The target is Programmed cell death protein 5 from Stentor coeruleus.

Target sequence: MEQFTNPEIKRMQEENAKAAEEQREMLLTQILTPQAKERLGRVALVKEEKAREVEKTLLTLAMNRQLPGKVSEDQLIAMLEKAETSQKSLKIVRRKGFDSDSDDLEGL

Starting binder, a nanobody numbered sequentially along its chain: EVKLVESGGGLVQPGGSLRLSCAASGSIFGFLIMGWYRQTPGKQRDLVADIAYGGNTKYGDSVKGRFTISRDNTKNTVYLQMNSLKPEDTAVYYCYGRFFLQPPYWGQGTQVTVSS

Every structure and every effect on binding described here comes from computation, and none has been measured.

True or false: Phe100Tyr makes the nanobody a weaker binder? The edit adds a hydroxyl to a ring in CDR3. The starting design, our baseline, has no reliable placement on the target, so Phe100 has no known partners.

Result: True, predicted binding weakens. The mutant cannot be placed reliably either, so no contact explains the loss.

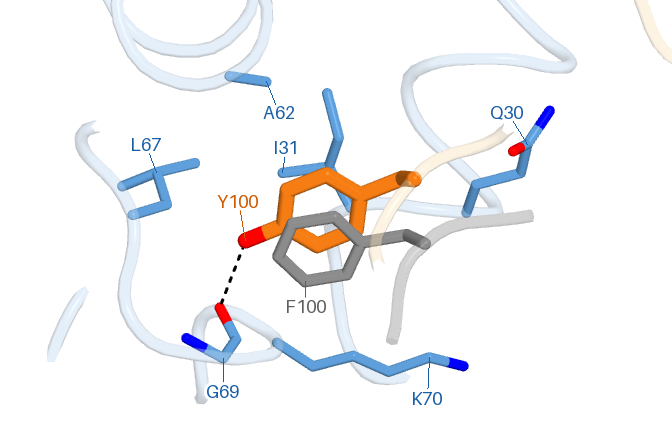
Phe100Tyr, with the old side chain in gray, the new one in orange and target residues, including Gln30, Ile31 and Leu67, in blue. These views use one predicted model apiece and draw its polar contacts as dashes; a bond that most other predictions lack is treated as absent in the text.

Does Ile33Tyr + Tyr53Leu + Phe100Leu weaken or strengthen the association? These edits fall in CDR1, CDR2 and CDR3 respectively, at residues with no established contacts.

Result: It weakens the modelled association. Adding one ring and removing two yields no dependable binding mode, and the starting design remains the baseline.

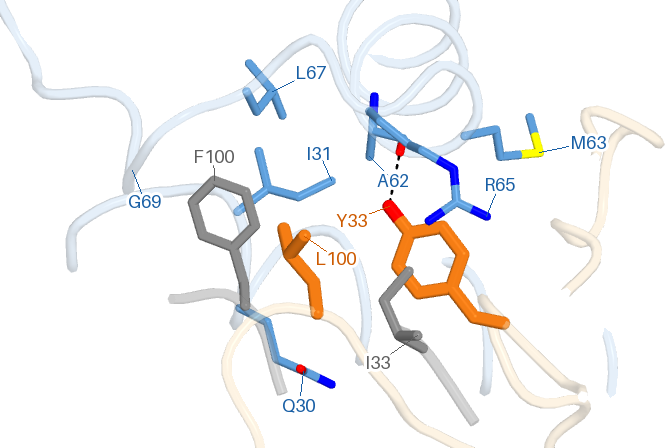
Phe100Leu and Ile33Tyr, with target residues including Ile31, Met63 and Arg65.

How would you rate Phe100His as a change to binding? It gives the same unplaced CDR3 residue a smaller, more polar ring.

Result: Harmful, the prediction says. Like tyrosine, histidine does worse than phenylalanine, which may reflect a preference for a nonpolar ring, though there is no trustworthy structure to confirm it.

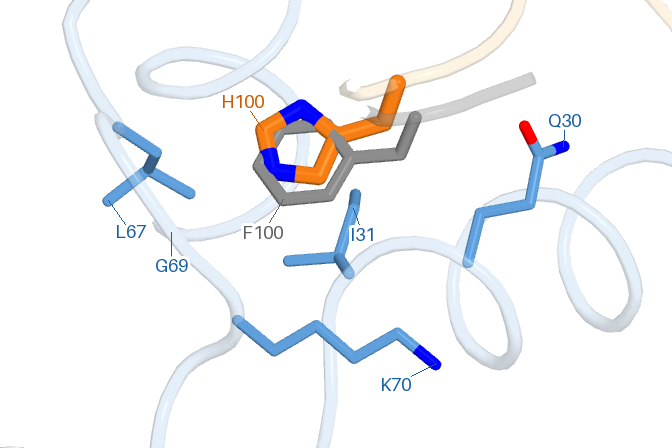
Phe100His, with target residues Gln30, Ile31, Leu67, Gly69 and Lys70.

Is binding better after Ala52Arg + Asn56Ser + Phe100Leu, or not? CDR2 gains a positive charge and a shorter polar side chain, while CDR3 loses a ring. The old residues' partners are uncertain.

Result: Not better; it is computed to be worse. The nanobody's position stays unresolved, and the blame cannot be divided among the edits.

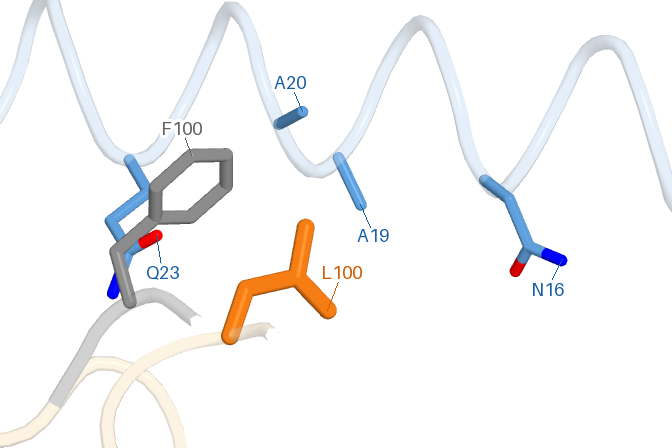
Phe100Leu in superposed binders, with target residues Asn16, Ala19, Ala20 and Gln23.

Ile33Phe + Phe99Tyr + Phe100Val: good idea or bad idea for binding? Still without contacts to consult, we have a new ring in CDR1, and a hydroxyl and a small branched side chain in CDR3.

Result: Bad idea; predicted binding drops. No convincing complex emerges to show why, and the baseline is unchanged.

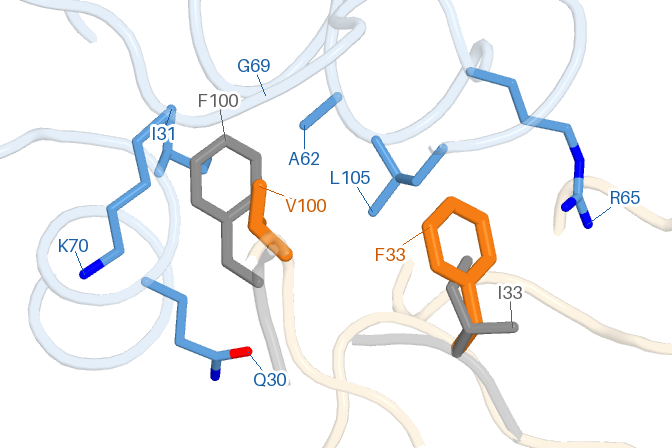
Phe100Val and Ile33Phe in superposed binders, with target residues including Gln30, Ile31 and Arg65.

True or false: Gly30Asn makes the nanobody a weaker binder? A flexible CDR1 glycine, with no assignable contacts, acquires a small amide side chain.

Result: False, it is predicted to become a far stronger binder, and this mutant is the new baseline. The nanobody now takes a defined position on the target, yet its Asn30 only grazes target Met63. So slight a contact hardly explains the gain. One possibility is that replacing glycine restricts CDR1 to a shape that suits the target.

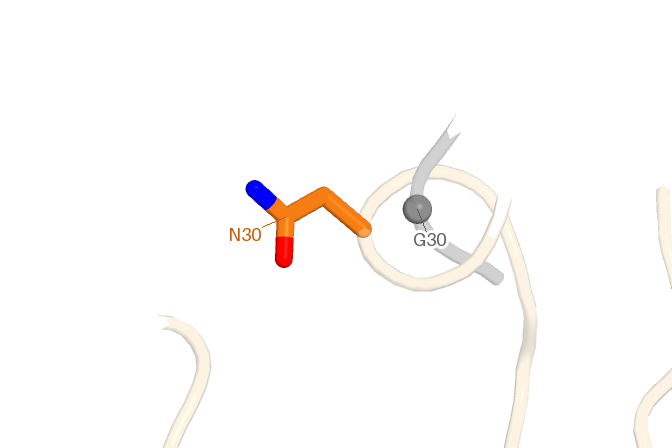
Gly30Asn in superposed binders, with no target residue near enough to be drawn.

Does Ser27Asn + Tyr53Arg + Asn56Ser weaken or strengthen the association? In the baseline, Ser27 of CDR1 hydrogen-bonds to target Gln23. In CDR2, Tyr53 rests against target Met63 and Asn56 hydrogen-bonds to target Arg65.

Result: It greatly weakens the predicted association. Asn27 has no lasting contact, although Arg53 and Ser56 keep their predecessors' partners. The nanobody shifts: its Phe31 leaves target Leu27 and Met63, and its Gly54 loses a backbone hydrogen bond to target Asn64. New contacts, including binder Phe29 against target Met26, apparently fail to compensate.

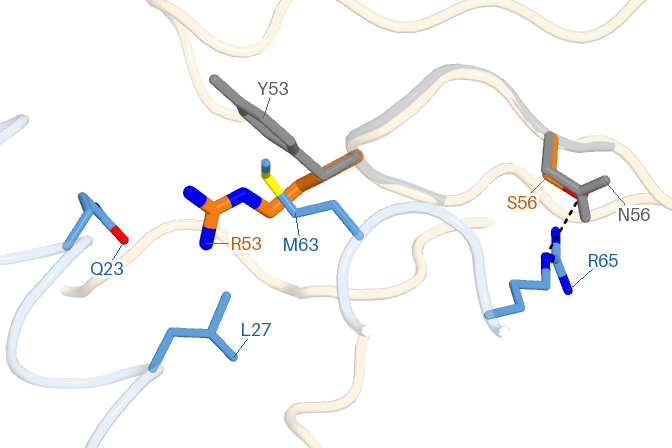
Tyr53Arg and Asn56Ser in superposed binders, with target residues Gln23, Leu27, Met63 and Arg65.

How would you rate Asp50Leu + Ala52Leu + Phe100Ile? In CDR2, Asp50 forms a salt bridge with target Arg65, and Ala52 sits against target Asn64. Binder Phe100 nestles among target Gln30, Ile31, Leu67, Gly69 and Lys70.

Result: Very harmful, by prediction. The nanobody no longer has a reliable placement. Losing the charge pair, crowding position 52 and removing the ring are all plausible causes.

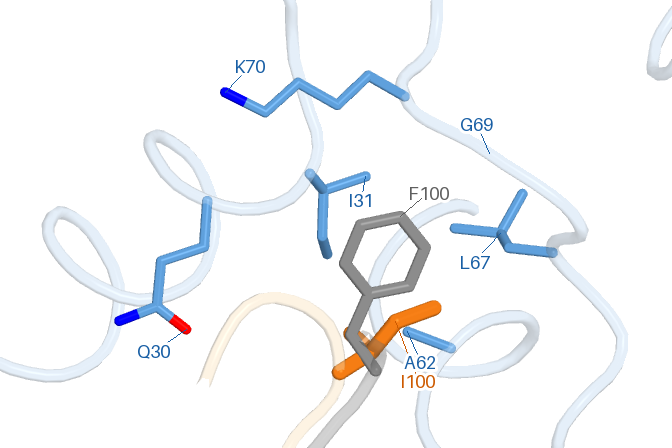
Phe100Ile overlaid on the baseline complex, with target residues including Gln30, Ile31 and Leu67.

Is binding better after Asn30Ile + Tyr53Arg + Gly54Arg, or not? Binder Asn30 brushes target Met63, Tyr53 leans on that same methionine, and Gly54 makes a backbone hydrogen bond to target Asn64.

Result: No, it is expected to be much worse, and the binding mode becomes uncertain. Extra positive charge may suit CDR2 poorly because this loop receives target Arg65, though the loss of Asn30 could also matter.

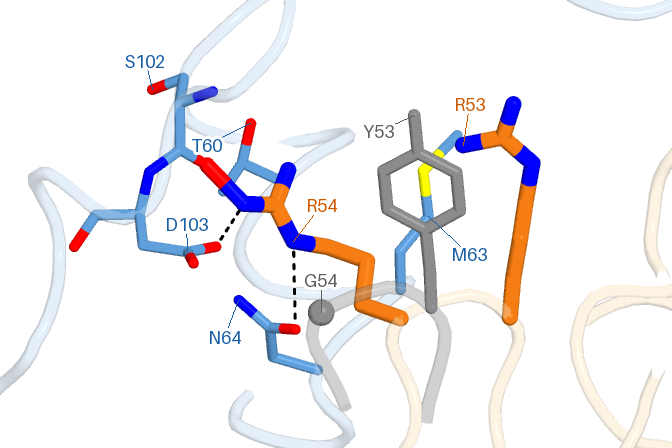
Gly54Arg and Tyr53Arg, with target residues including Thr60, Met63 and Asn64.

Asp50Glu: good idea or bad idea for binding? The binder's salt-bridge partner for target Arg65 keeps its negative charge and grows by one methylene.

Result: Bad idea; computed binding drops sharply, and no dependable complex remains. As the only edit, it shows that charge alone is not enough here. Aspartate's shorter reach probably puts the carboxylate where the arginine needs it.

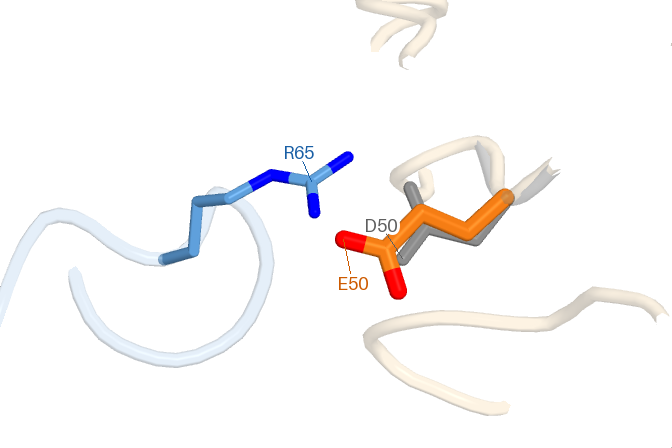
Asp50Glu overlaid on the baseline complex, with target Arg65.

True or false: Asn56Ser + Lys58Asn + Leu101Gln makes the nanobody a weaker binder? In CDR2, Asn56 hydrogen-bonds to target Arg65, and Lys58 lies against that arginine, positive charge near positive charge. In CDR3, Leu101 lightly touches target Pro68 and Gly69.

Result: False, predicted binding strengthens, and these edits join Gly30Asn in the baseline. Ser56 preserves the hydrogen bonding to target Arg65, the neutral Asn58 only skims that residue, and Gln101 gains a hydrogen bond to the backbone of target Pro68. Relief of repulsion and the new bond are both likely contributors, but neither is tested alone.

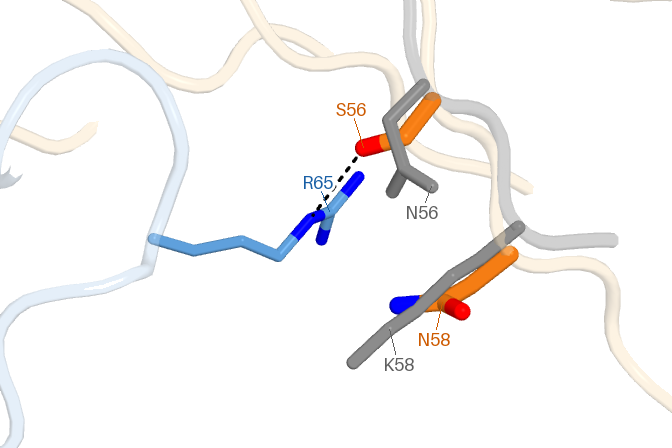
Asn56Ser and Lys58Asn, with target Arg65.

Does Ile28Pro + Asn30Thr + Phe99Tyr weaken or strengthen the association? In CDR1, Ile28 makes glancing contact with target Gln23 and Leu27, as Asn30 does with target Met63. Binder Phe99 presses against target Leu27, Gln30, Ile31 and Ala62.

Result: It weakens the modelled association severely, leaving no credible placement. Proline and threonine may reshape CDR1, or the added hydroxyl may sit badly on a mostly nonpolar patch.

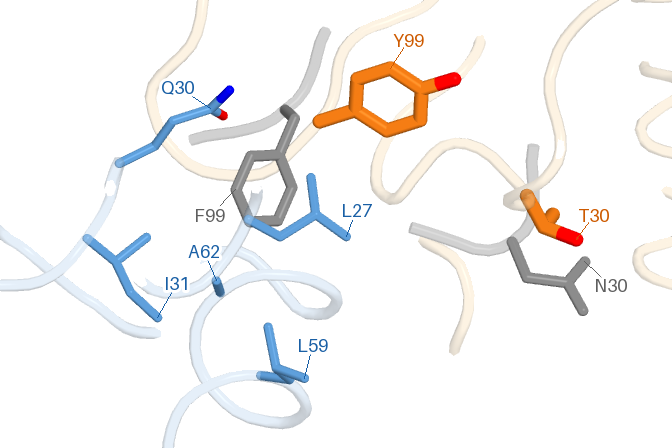
Phe99Tyr and Asn30Thr overlaid on the baseline complex, with target residues including Leu27, Ile31 and Ala62.

How would you rate Ser27Thr + Ser56Asn + Phe100Leu? The serines hydrogen-bond to target Gln23 and Arg65 respectively, while Phe100 spans the target's helix at Ile31 and its loop around Leu67.

Result: Most likely very harmful, according to the model, which can no longer settle on a binding mode. Asparagine at 56 was compatible with a defined complex earlier, so suspicion falls more on the added methyl at 27 or the missing ring at 100.

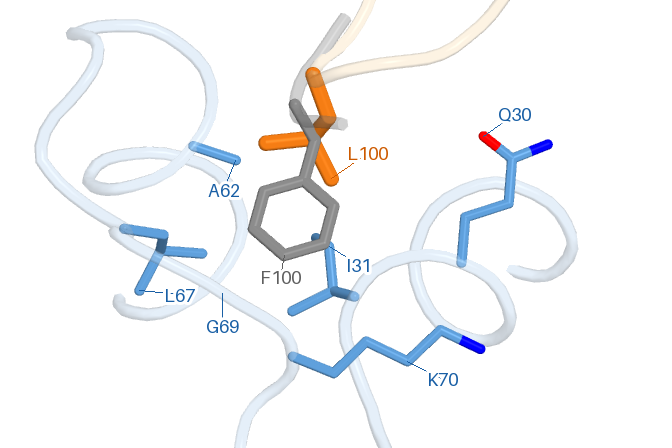
Phe100Leu, with target residues including Ile31, Leu67 and Lys70.

Is binding better after Ile28Asn + Ala52Asn + Gly54Val, or not? Binder Ile28 just reaches target Gln23 and Leu27. Ala52 and Gly54 both meet target Asn64, the first by packing and the second through a backbone hydrogen bond.

Result: No, it is predicted to be far worse, with no trustworthy contacts to inspect. Larger side chains may keep CDR2 from approaching target Asn64, and valine may resist a backbone shape that glycine adopts easily.

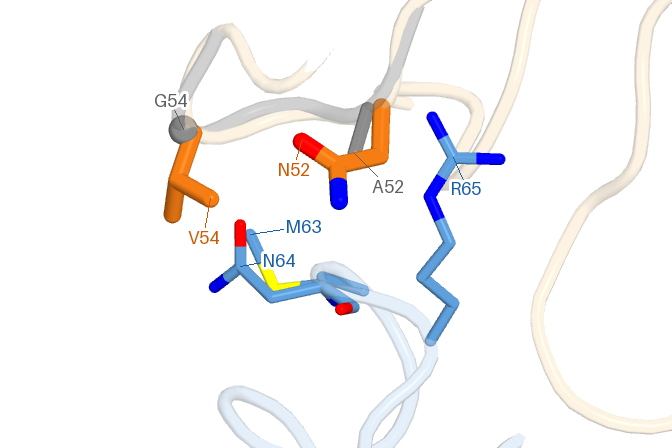
Ala52Asn and Gly54Val overlaid on the baseline complex, with target Met63, Asn64 and Arg65.

Gly54His + Phe100Leu + Gln102Asn: good idea or bad idea? Binder Gly54 bonds to target Asn64, Phe100 lies between the target's helix and loop, and Gln102 of CDR3 rests on target Gln30.

Result: Bad idea; expected affinity falls steeply, and the nanobody's position becomes unclear. This fits the other losses involving positions 54 and 100, without singling out either.

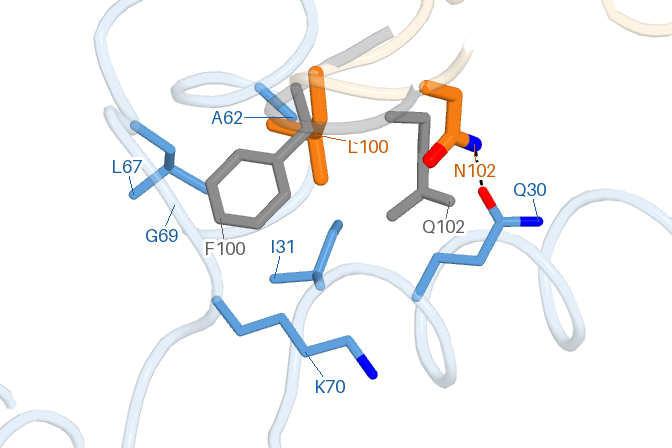
Phe100Leu and Gln102Asn, with target residues including Gln30, Ile31 and Leu67.

True or false: Ala52Ser makes the nanobody a weaker binder? The CDR2 methyl group that sits against target Asn64 gains a hydroxyl.

Result: True, it becomes much weaker in the prediction, even though Ser52 makes a hydrogen bond to target Asn64. The contacts do not explain the loss. Perhaps that bond fails to repay the cost of stripping water from the hydroxyl in a tight space.

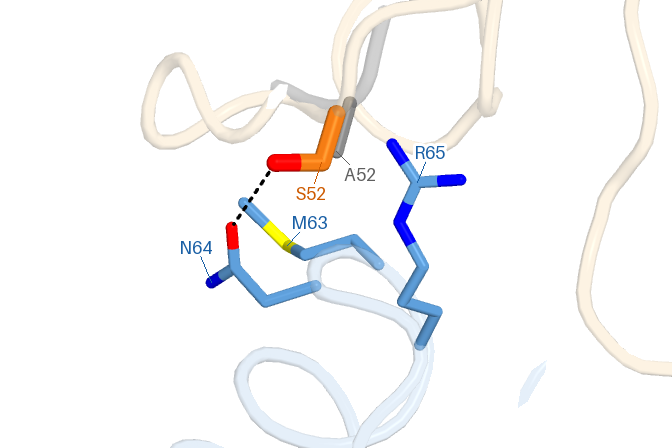
Ala52Ser, with target Met63, Asn64 and Arg65.

Does Phe99Leu weaken or strengthen the association? The CDR3 ring covering target Leu27, Gln30, Ile31 and Ala62 gives way to a smaller side chain that is still hydrophobic.

Result: It weakens the computed association greatly. Leu99 retains only target Leu27, and the nanobody shifts, bringing its Ile28 against target Gln23. Hydrophobicity alone seems insufficient; the patch probably needs the breadth of the ring.

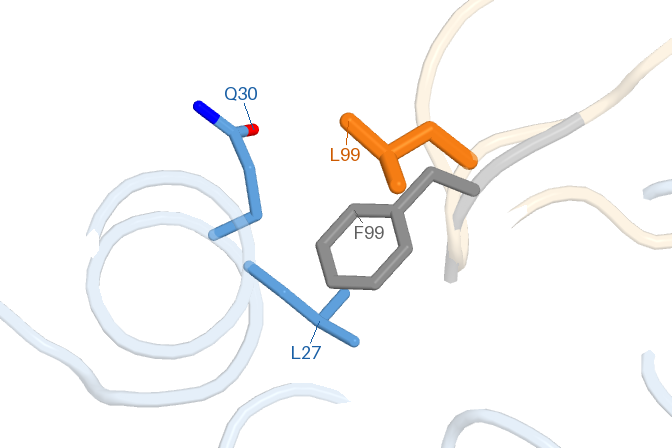
Phe99Leu in superposed binders, with target Leu27 and Gln30.

How would you rate Ile33Asn + Phe99Tyr + Phe100Tyr? Ile33 of CDR1 lies along target Arg65, and the CDR3 phenylalanines share the surface around target Gln30 and Ile31. Each replacement is more polar.

Result: Very harmful, the prediction suggests, and no reliable complex is found. Burying polar groups without partners is a likely cost, although the edits cannot be judged separately.

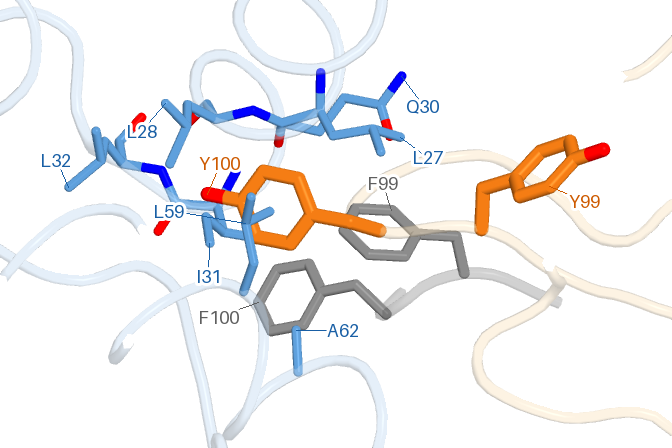
Phe100Tyr and Phe99Tyr overlaid on the baseline complex, with target residues including Leu27, Ile31 and Ala62.

The best design overall carries Gly30Asn + Asn56Ser + Lys58Asn + Leu101Gln. It is predicted to bind far better than the starting design, and its interface is modelled with moderate confidence.

Final sequence: EVKLVESGGGLVQPGGSLRLSCAASGSIFNFLIMGWYRQTPGKQRDLVADIAYGGSTNYGDSVKGRFTISRDNTKNTVYLQMNSLKPEDTAVYYCYGRFFQQPPYWGQGTQVTVSS

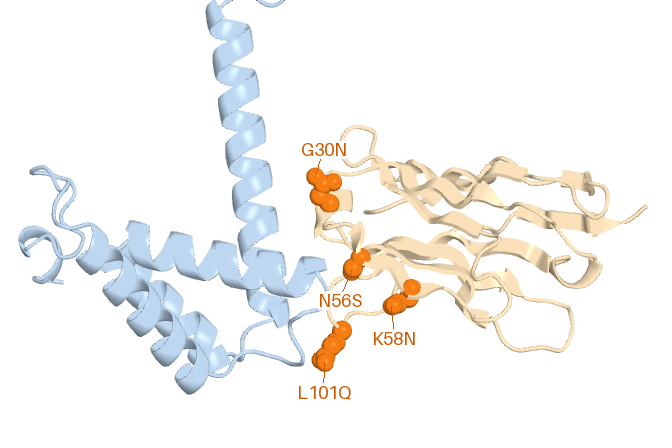
The whole final complex, with the target in pale blue, the binder in pale orange and side chains that differ from the start as orange spheres.

The predictions favor a binder with phenylalanine at both 99 and 100, covering the target's helical surface around Leu27, Gln30 and Ile31 and reaching its loop at Leu67. Every mutant with a smaller or more polar residue at either position fares worse, though most carry other edits too. Beside these rings, binder Gln101 bonds to the backbone of target Pro68, and Gln102 rests on target Gln30.

Around target Arg65, the favored binder offers aspartate at 50 for the salt bridge, isoleucine at 33 for packing, a small hydrogen-bonding residue at 56 and probably a neutral one at 58. Next to target Asn64, it stays small, with Ala52 and Gly54. Its aromatic Phe31 and Tyr53 cover target Met63, and its Ser27 bonds to target Gln23. Asparagine at binder position 30 brings a large predicted gain despite scarcely meeting the target.

The predictions argue against adding bulk or positive charge to CDR2, and against assuming that a conservative edit is safe: Asp50Glu, Ala52Ser and Phe99Leu each cause a large loss of modelled binding on their own.